The binder covers a patch of β-strands and adjoining loops on a DUF4251 domain-containing protein from Odoribacteraceae, where large hydrophobic side chains lie among smaller polar ones.

Target sequence: MKKIIFLLAMTTFLFSDFAMQAQTKKELRAKRKAHRECMRMHNRMVREQQNMIAYQDAVKALKSNSWVLQANTLFNNFGAAIPVTNNLNFVAMDNNQVSLQLAFNGFNPGPNGLGGITLTGWPSSINERVDKNGNITYTFNVMGAALFAQVTVRLGYGSNYSTVTVSSNTNGRELTFSGNLVPYSQSNIFQSGFSF

Starting minibinder, 85 residues: SVDEFERLFDEIIRLVAERLPGEFAEYLRRLKKEFLRKFKHASEKTQRNVIMLQKAFIEALPKMDVEKGQKLLKAFVENMDEILN

Predicted starting complex, target first:
């Protein structure tokens, strides 16, 4: 009788100590998981704040008619997406002048020496509309030596990610630039000296 | 419409005569007849594009010095030819 009670007590004690260690490890894993979730939430809030600052800067750039869309993607008439280098592929407006540059053909230097073409012109009929959600549609015409087109800039609320669609009035071709809209003074572009 | 083409083209001639050397306005007077003839036979879409080009020029020219104005006039004539041909 006494030996069996002692063995049960020792077994119960050892089992209780092992169960407490297992519970402590479970609590530590839960604490680390909660910490990771907290850090993910914090990082998301920081990114959202940074994106909103970028949106506000893009809004100011459009209002001042001094901006660049630095494209990371071009879309052709068939919807095919072509990844491009954002300092070489852009639509820019500053000082009452518009510049459009393409540089995506690695095999041919093209007229601009960068694998594409560089076009310049003068904007007219600049119009900005803001919807109830803060999305902006910014439209203008552009005329230059080899360029007569209608241009539509679309900036969605909450970031500086946007599109510029260039629709030629002379040949009906359309090209969409997708990327980041920034103030012209903050842009990182390389514009060819060989332009039309 | 033909009436709108003529009104806008005459305004272009007037602005060029005020702002650029006189030979450029005379050059445009000679071109008006040829451009109007082509405009009359153009599609509705082409006619709208021509009217838009004229309006864009009228808006832009007053903002420019003589040198930029001459480049804009060259661009206007070249784009008119491309649209109408």

The binder's third and fourth helices, with the loop between them, rest against the target's Trp122, Met143 and Phe148 and form hydrogen bonds to its Ser125, Gly144 and Asn169. All structures and effects on binding here are a prediction model's informed guesses, not measurements.

## K71N

Q: What happens when Lys71, in the binder's fourth helix, becomes asparagine?

A: Predicted affinity is lower, so lysine stays. Lys71 only grazes the target's Trp122, and the variant cannot be placed reliably on the target, so the contacts explain little.

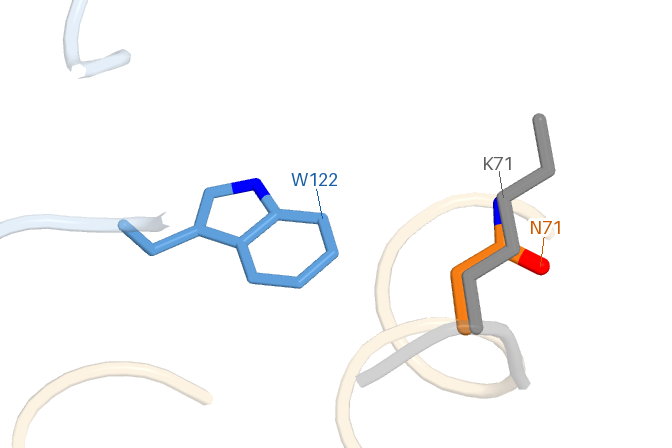
K71N beside the target's Trp122, with the old side chain in gray, the new one in orange and target residues in blue. Only one of the repeated predictions is pictured each time, with dashes for its possible hydrogen bonds; the text goes by what most predictions agree on, which may be fewer bonds.

## F57Y

Q: How does adding a hydroxyl to Phe57, in the binder's third helix, affect the design?

A: The predicted effect is negative. Phenylalanine rests against the target's Met143, whereas the tyrosine variant has no dependable placement. The hydroxyl may be costly to bury in nonpolar surroundings.

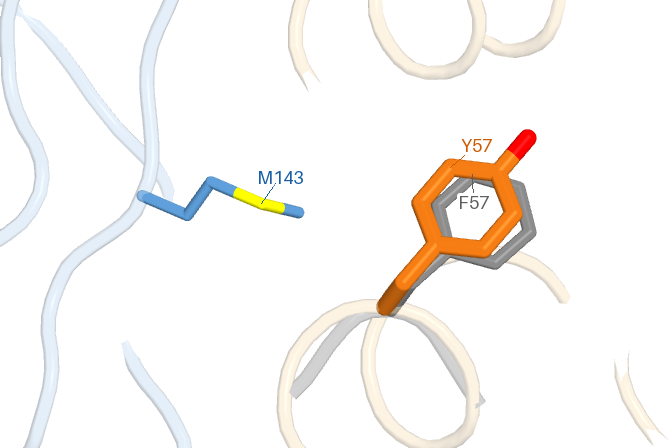
F57Y with the target's Met143.

## M64L

Q: What if leucine replaces Met64 in the binder's connecting loop?

A: Predicted affinity is higher, and this becomes the best design so far. Both residues lie against the target's Trp122. The binder's Lys68 now joins them, while its Phe57 eases away from the target's Met143. Leucine, being less flexible, may give the tryptophan ring a steadier seat.

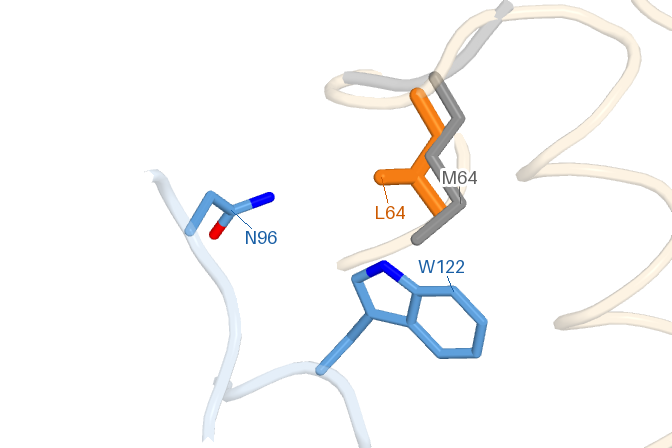
M64L with the target's Asn96 and Trp122.

## E59L

Q: Glu59 sits in the binder's third helix. How does leucine fare there?

A: Predicted affinity is much lower. Glutamate lies against the target's Ser124 and hydrogen-bonds to both the backbone and side chain of its Ser125. Leucine cannot make those bonds, which may be why the variant finds no clear position.

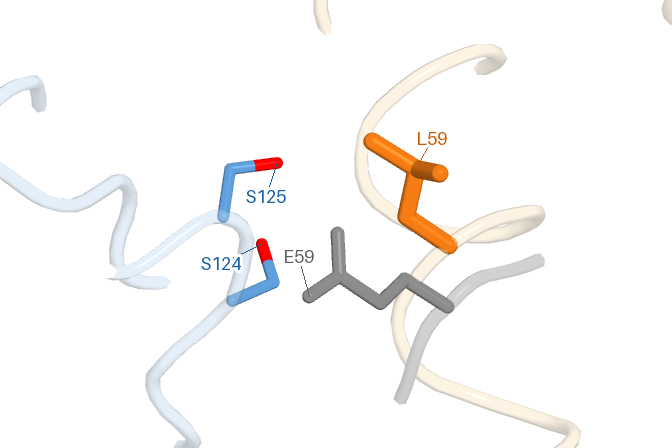
E59L with the target's Ser124 and Ser125.

## K45R

Q: What comes of exchanging Lys45, in the binder's third helix, for arginine?

A: The predicted effect is neutral, and lysine is kept. It has no lasting contact with the target, and arginine, with the same charge, merely brushes the target's Gly172.

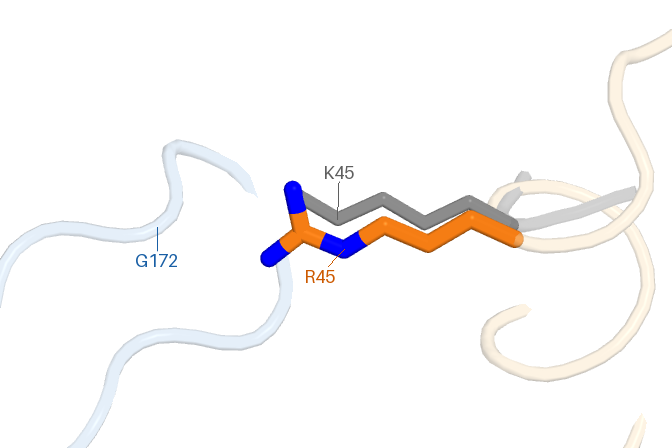
K45R with the target's Gly172.

## F57N

Q: Suppose the binder's Phe57 becomes asparagine. What follows?

A: The predicted effect is strongly negative. Phe57 now only skims the target's Met143, yet without it the binder's placement is uncertain. Since tyrosine also does worse, a wholly nonpolar ring may be needed to support the binder's own helices.

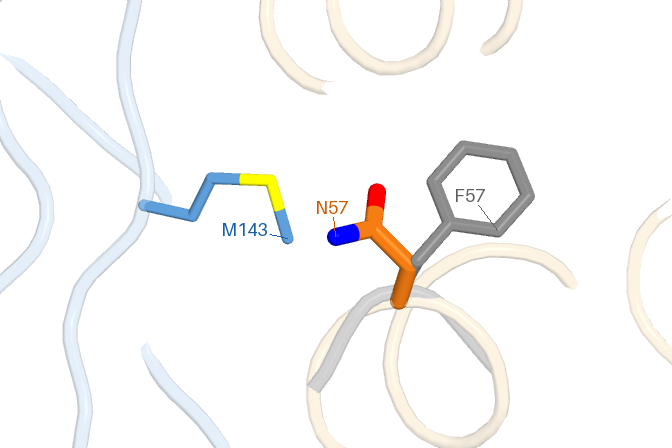
F57N laid onto the earlier design's pose, with the target's Met143.

## E59K

Q: What does reversing the charge of the binder's Glu59 with lysine do?

A: Predicted affinity is far lower, and no reliable arrangement emerges. Glutamate can accept hydrogen bonds from the target's Ser125, while lysine's side chain can only donate them. Together with the leucine variant, this suggests that the site favors an acceptor.

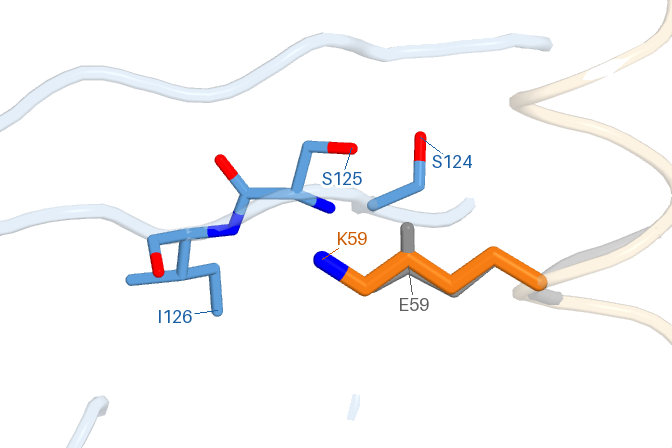
E59K laid onto the earlier design's pose, with the target's Ser124, Ser125 and Ile126.

## L53I

Q: How does Leu53, in the binder's third helix, compare with its isomer isoleucine?

A: Isoleucine gives much lower predicted affinity. Leucine nestles against the target's Met143 and Phe148, while the variant has no settled position. Isoleucine branches closer to the backbone, which may spoil that fit and suit the helix less well.

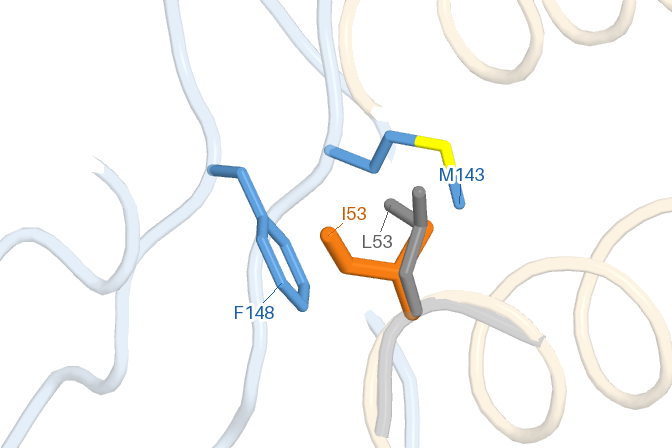
L53I laid onto the earlier design's pose, with the target's Met143 and Phe148.

## E78H

Q: What if histidine takes the place of Glu78 in the binder's fourth helix?

A: Predicted affinity is about the same, so glutamate remains. Either residue just brushes the target's Ala145, suggesting that the negative charge matters little here.

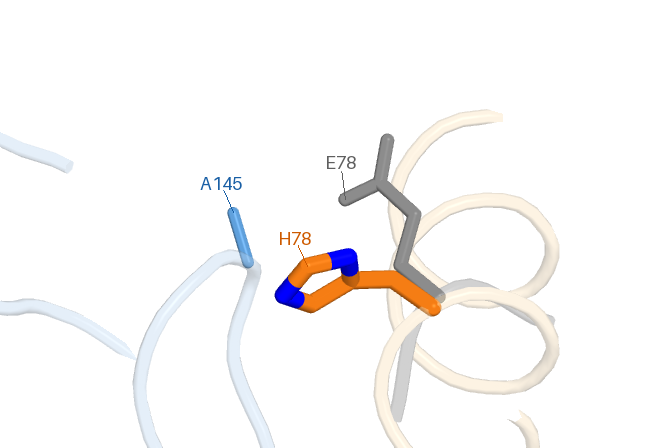
E78H with the target's Ala145.

## I83Y

Q: Ile83 lies near the end of the binder's fourth helix. What does tyrosine do there?

A: It has a large negative predicted effect. Isoleucine sits against the target's Phe148 and Thr170, and the variant cannot be positioned with confidence. The longer, polar-tipped ring may not fit that space.

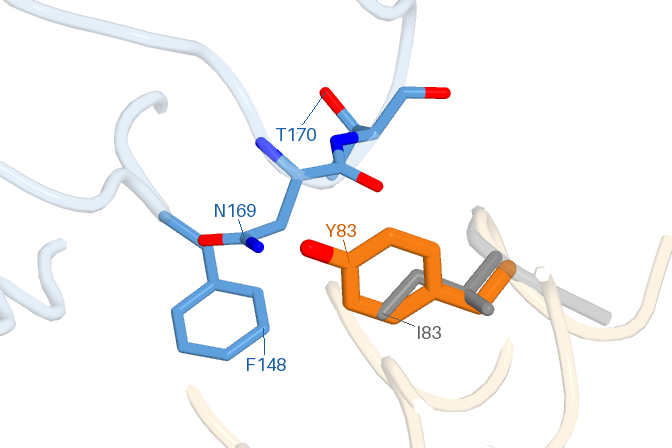
I83Y laid onto the earlier design's pose, with the target's Phe148, Asn169 and Thr170.

## L64P

Q: How does the design respond to proline in place of the binder's loop residue Leu64?

A: Predicted affinity is much lower. Leucine, like methionine before it, reaches the target's Trp122, but the proline variant's contacts are uncertain. Proline is shorter and constrains the backbone, so it may both lose that contact and reshape the loop.

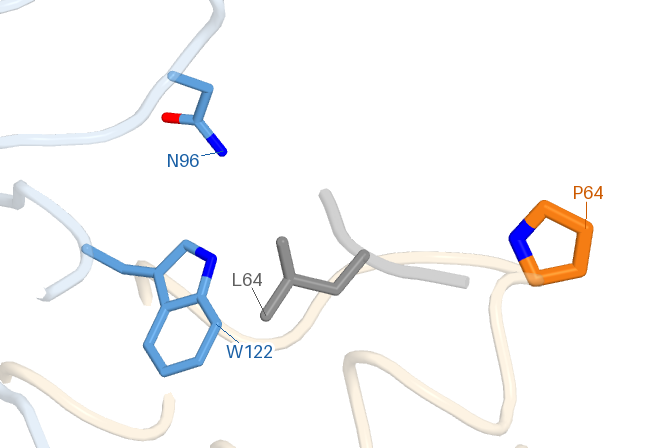
L64P laid onto the earlier design's pose, with the target's Asn96 and Trp122.

## F76V

Q: What happens when Phe76, in the binder's fourth helix, becomes the smaller valine?

A: The predicted effect is sharply negative, with no trustworthy placement. Phe76's faint contact with the target's Met143 hardly accounts for this. The ring may instead fill space within the binder that valine leaves empty.

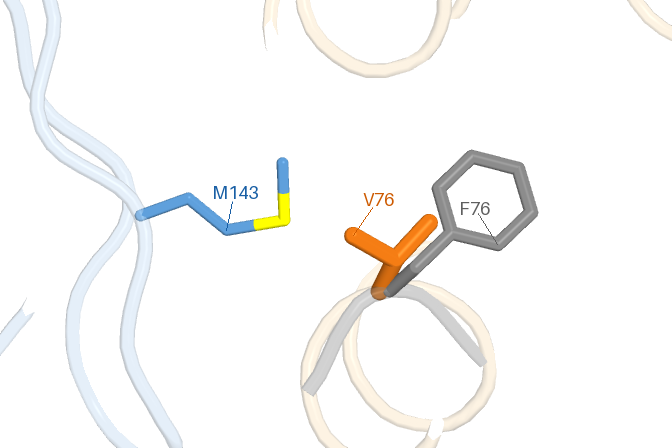
F76V laid onto the earlier design's pose, with the target's Met143.

## N79L

Q: How does leucine fare in place of Asn79 in the binder's fourth helix?

A: Predicted affinity is far lower. Asparagine hydrogen-bonds to the backbone of the target's Gly144. Leucine is similar in size but cannot supply that bond, which may explain why the variant finds no definite position.

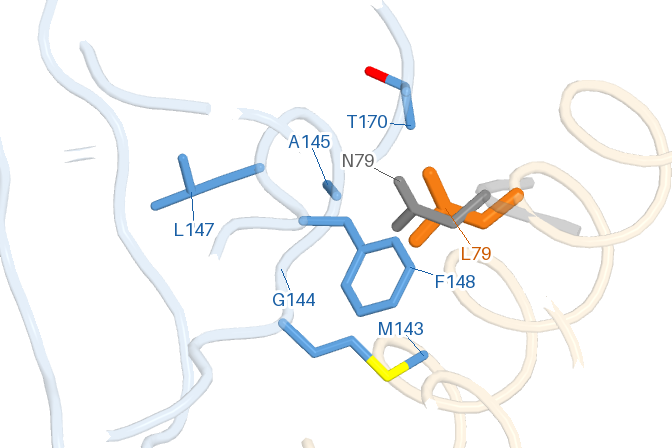
N79L with target residues including Met143, Gly144 and Phe148.

## N79Y

Q: And if the binder's Asn79 becomes tyrosine?

A: The predicted effect is negative, though less so than with leucine. Tyrosine hydrogen-bonds to the target's backbone at Gly144, Ala145 and Leu147 and lies against its Met143, Phe148 and Thr170. The binder's Ala56 and Phe57 also gain contact with the target's Met143, as the binder's Leu72 does with Gly144.

However, the binder's Glu59 loses its bonds to the target's Ser125, and the binder's Lys68 leaves the target's Trp122. The ring may shift the binder, costing more at a distance than it gains locally. Asparagine stays.

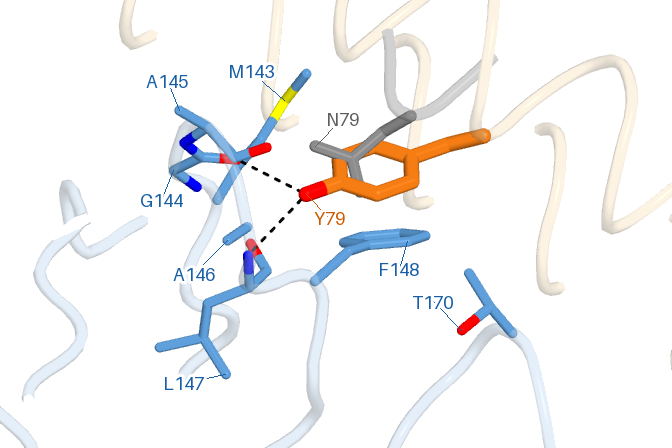
N79Y with target residues including Met143, Gly144, Ala145, Leu147, Phe148 and Thr170.

## Y27Q

Q: What comes of replacing Tyr27, in the binder's second helix, with glutamine?

A: The predicted effect is positive, and Y27Q joins M64L in the best design so far. Neither residue keeps in contact with the target, so the interface offers no explanation. An effect on the binder's own fold is possible.

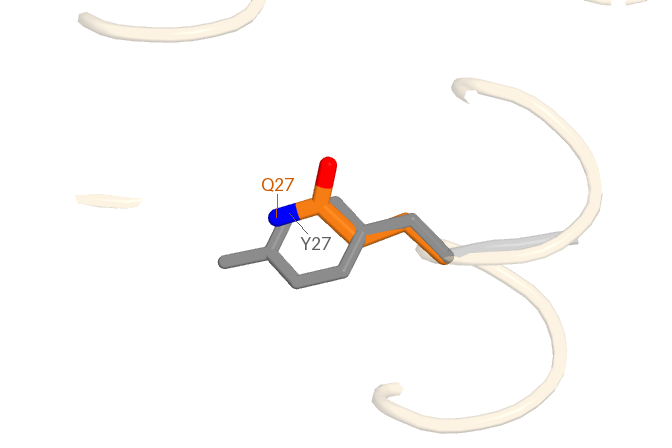
Y27Q, with no target residue near enough to be drawn.

## E59L with Gln27

Q: With Gln27 now in the binder, what does changing its Glu59 to leucine do?

A: Predicted affinity is again much lower, and the placement again unclear. Glutamate's hydrogen bonds to the target's Ser125 appear to matter in this background too.

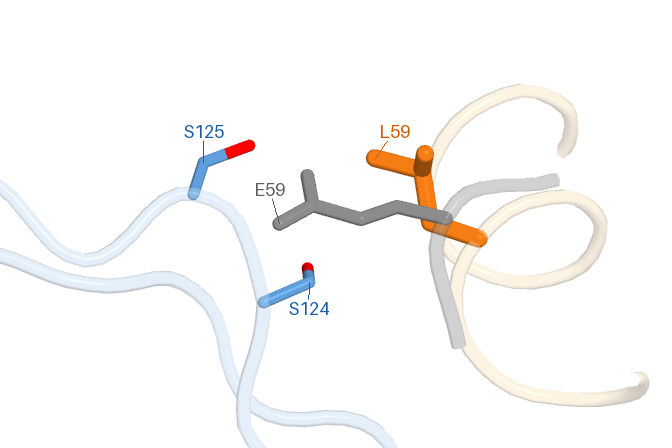
E59L beside the target's Ser124 and Ser125.

## A60I

Q: What if Ala60, in the binder's third helix, becomes the larger isoleucine?

A: Predicted affinity is much higher, and the change is carried forward. Alanine scarcely reaches the target's Pro123, whereas isoleucine lies along its Trp122, Pro123 and Ser124. The binder's Met52 also gains contact with the target's Phe148, while the binder's Ala75 loses contact with the target's Met143. The added hydrophobic bulk probably fills a gap over the strand.

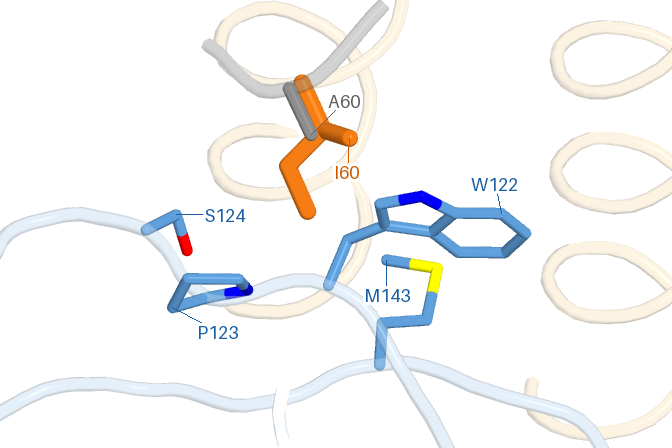
A60I with the target's Trp122, Pro123, Ser124 and Met143.

## I60L

Q: How does leucine compare with the binder's new Ile60?

A: Predicted affinity is essentially unchanged, so isoleucine stays. Leucine keeps the contacts with the target's Trp122 and Ser124, though not Pro123. Hydrophobic bulk seems to matter more than branching here, unlike at binder position 53.

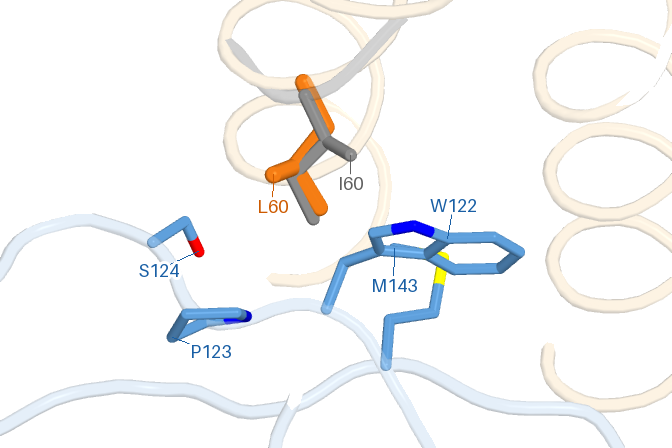
I60L with the target's Trp122, Pro123, Ser124 and Met143.

## What the target favors

The best design overall carries Y27Q, A60I and M64L. Its predicted affinity is much higher than the starting design's, and its interface is modelled with confidence.

Final sequence: SVDEFERLFDEIIRLVAERLPGEFAEQLRRLKKEFLRKFKHASEKTQRNVIMLQKAFIEILPKLDVEKGQKLLKAFVENMDEILN

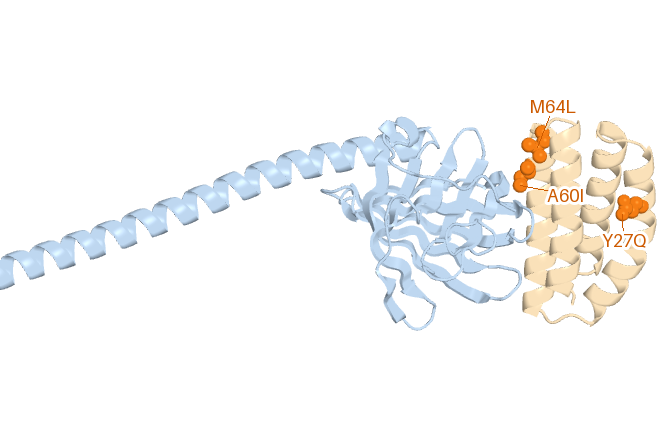
The final complex, with the target in pale blue, the binder in pale orange and side chains that differ from the start as orange spheres.

The predictions favor closely fitted nonpolar side chains over the target's Trp122, Met143 and Phe148. On the binder, that means leucine at 53 and 64, isoleucine or leucine at 60, and isoleucine at 83, alongside the untested Met52 and Leu72. They also favor keeping the binder's Phe57, Phe76 and Lys71, despite their light contact with the target.

Around this patch, they favor hydrogen-bond partners for the target's loops: the binder's Glu59 for Ser125, and its compact Asn79 for the Gly144 backbone. The binder's Asn49, also untested, bonds to the target's Asn169.

The predictions argue against leucine or lysine at binder position 59, leucine or tyrosine at 79, isoleucine at 53, polar groups at 57, proline at 64, valine at 76 and tyrosine at 83. Extra bulk is favored where it appears to fill a gap while leaving the hydrogen bonds intact.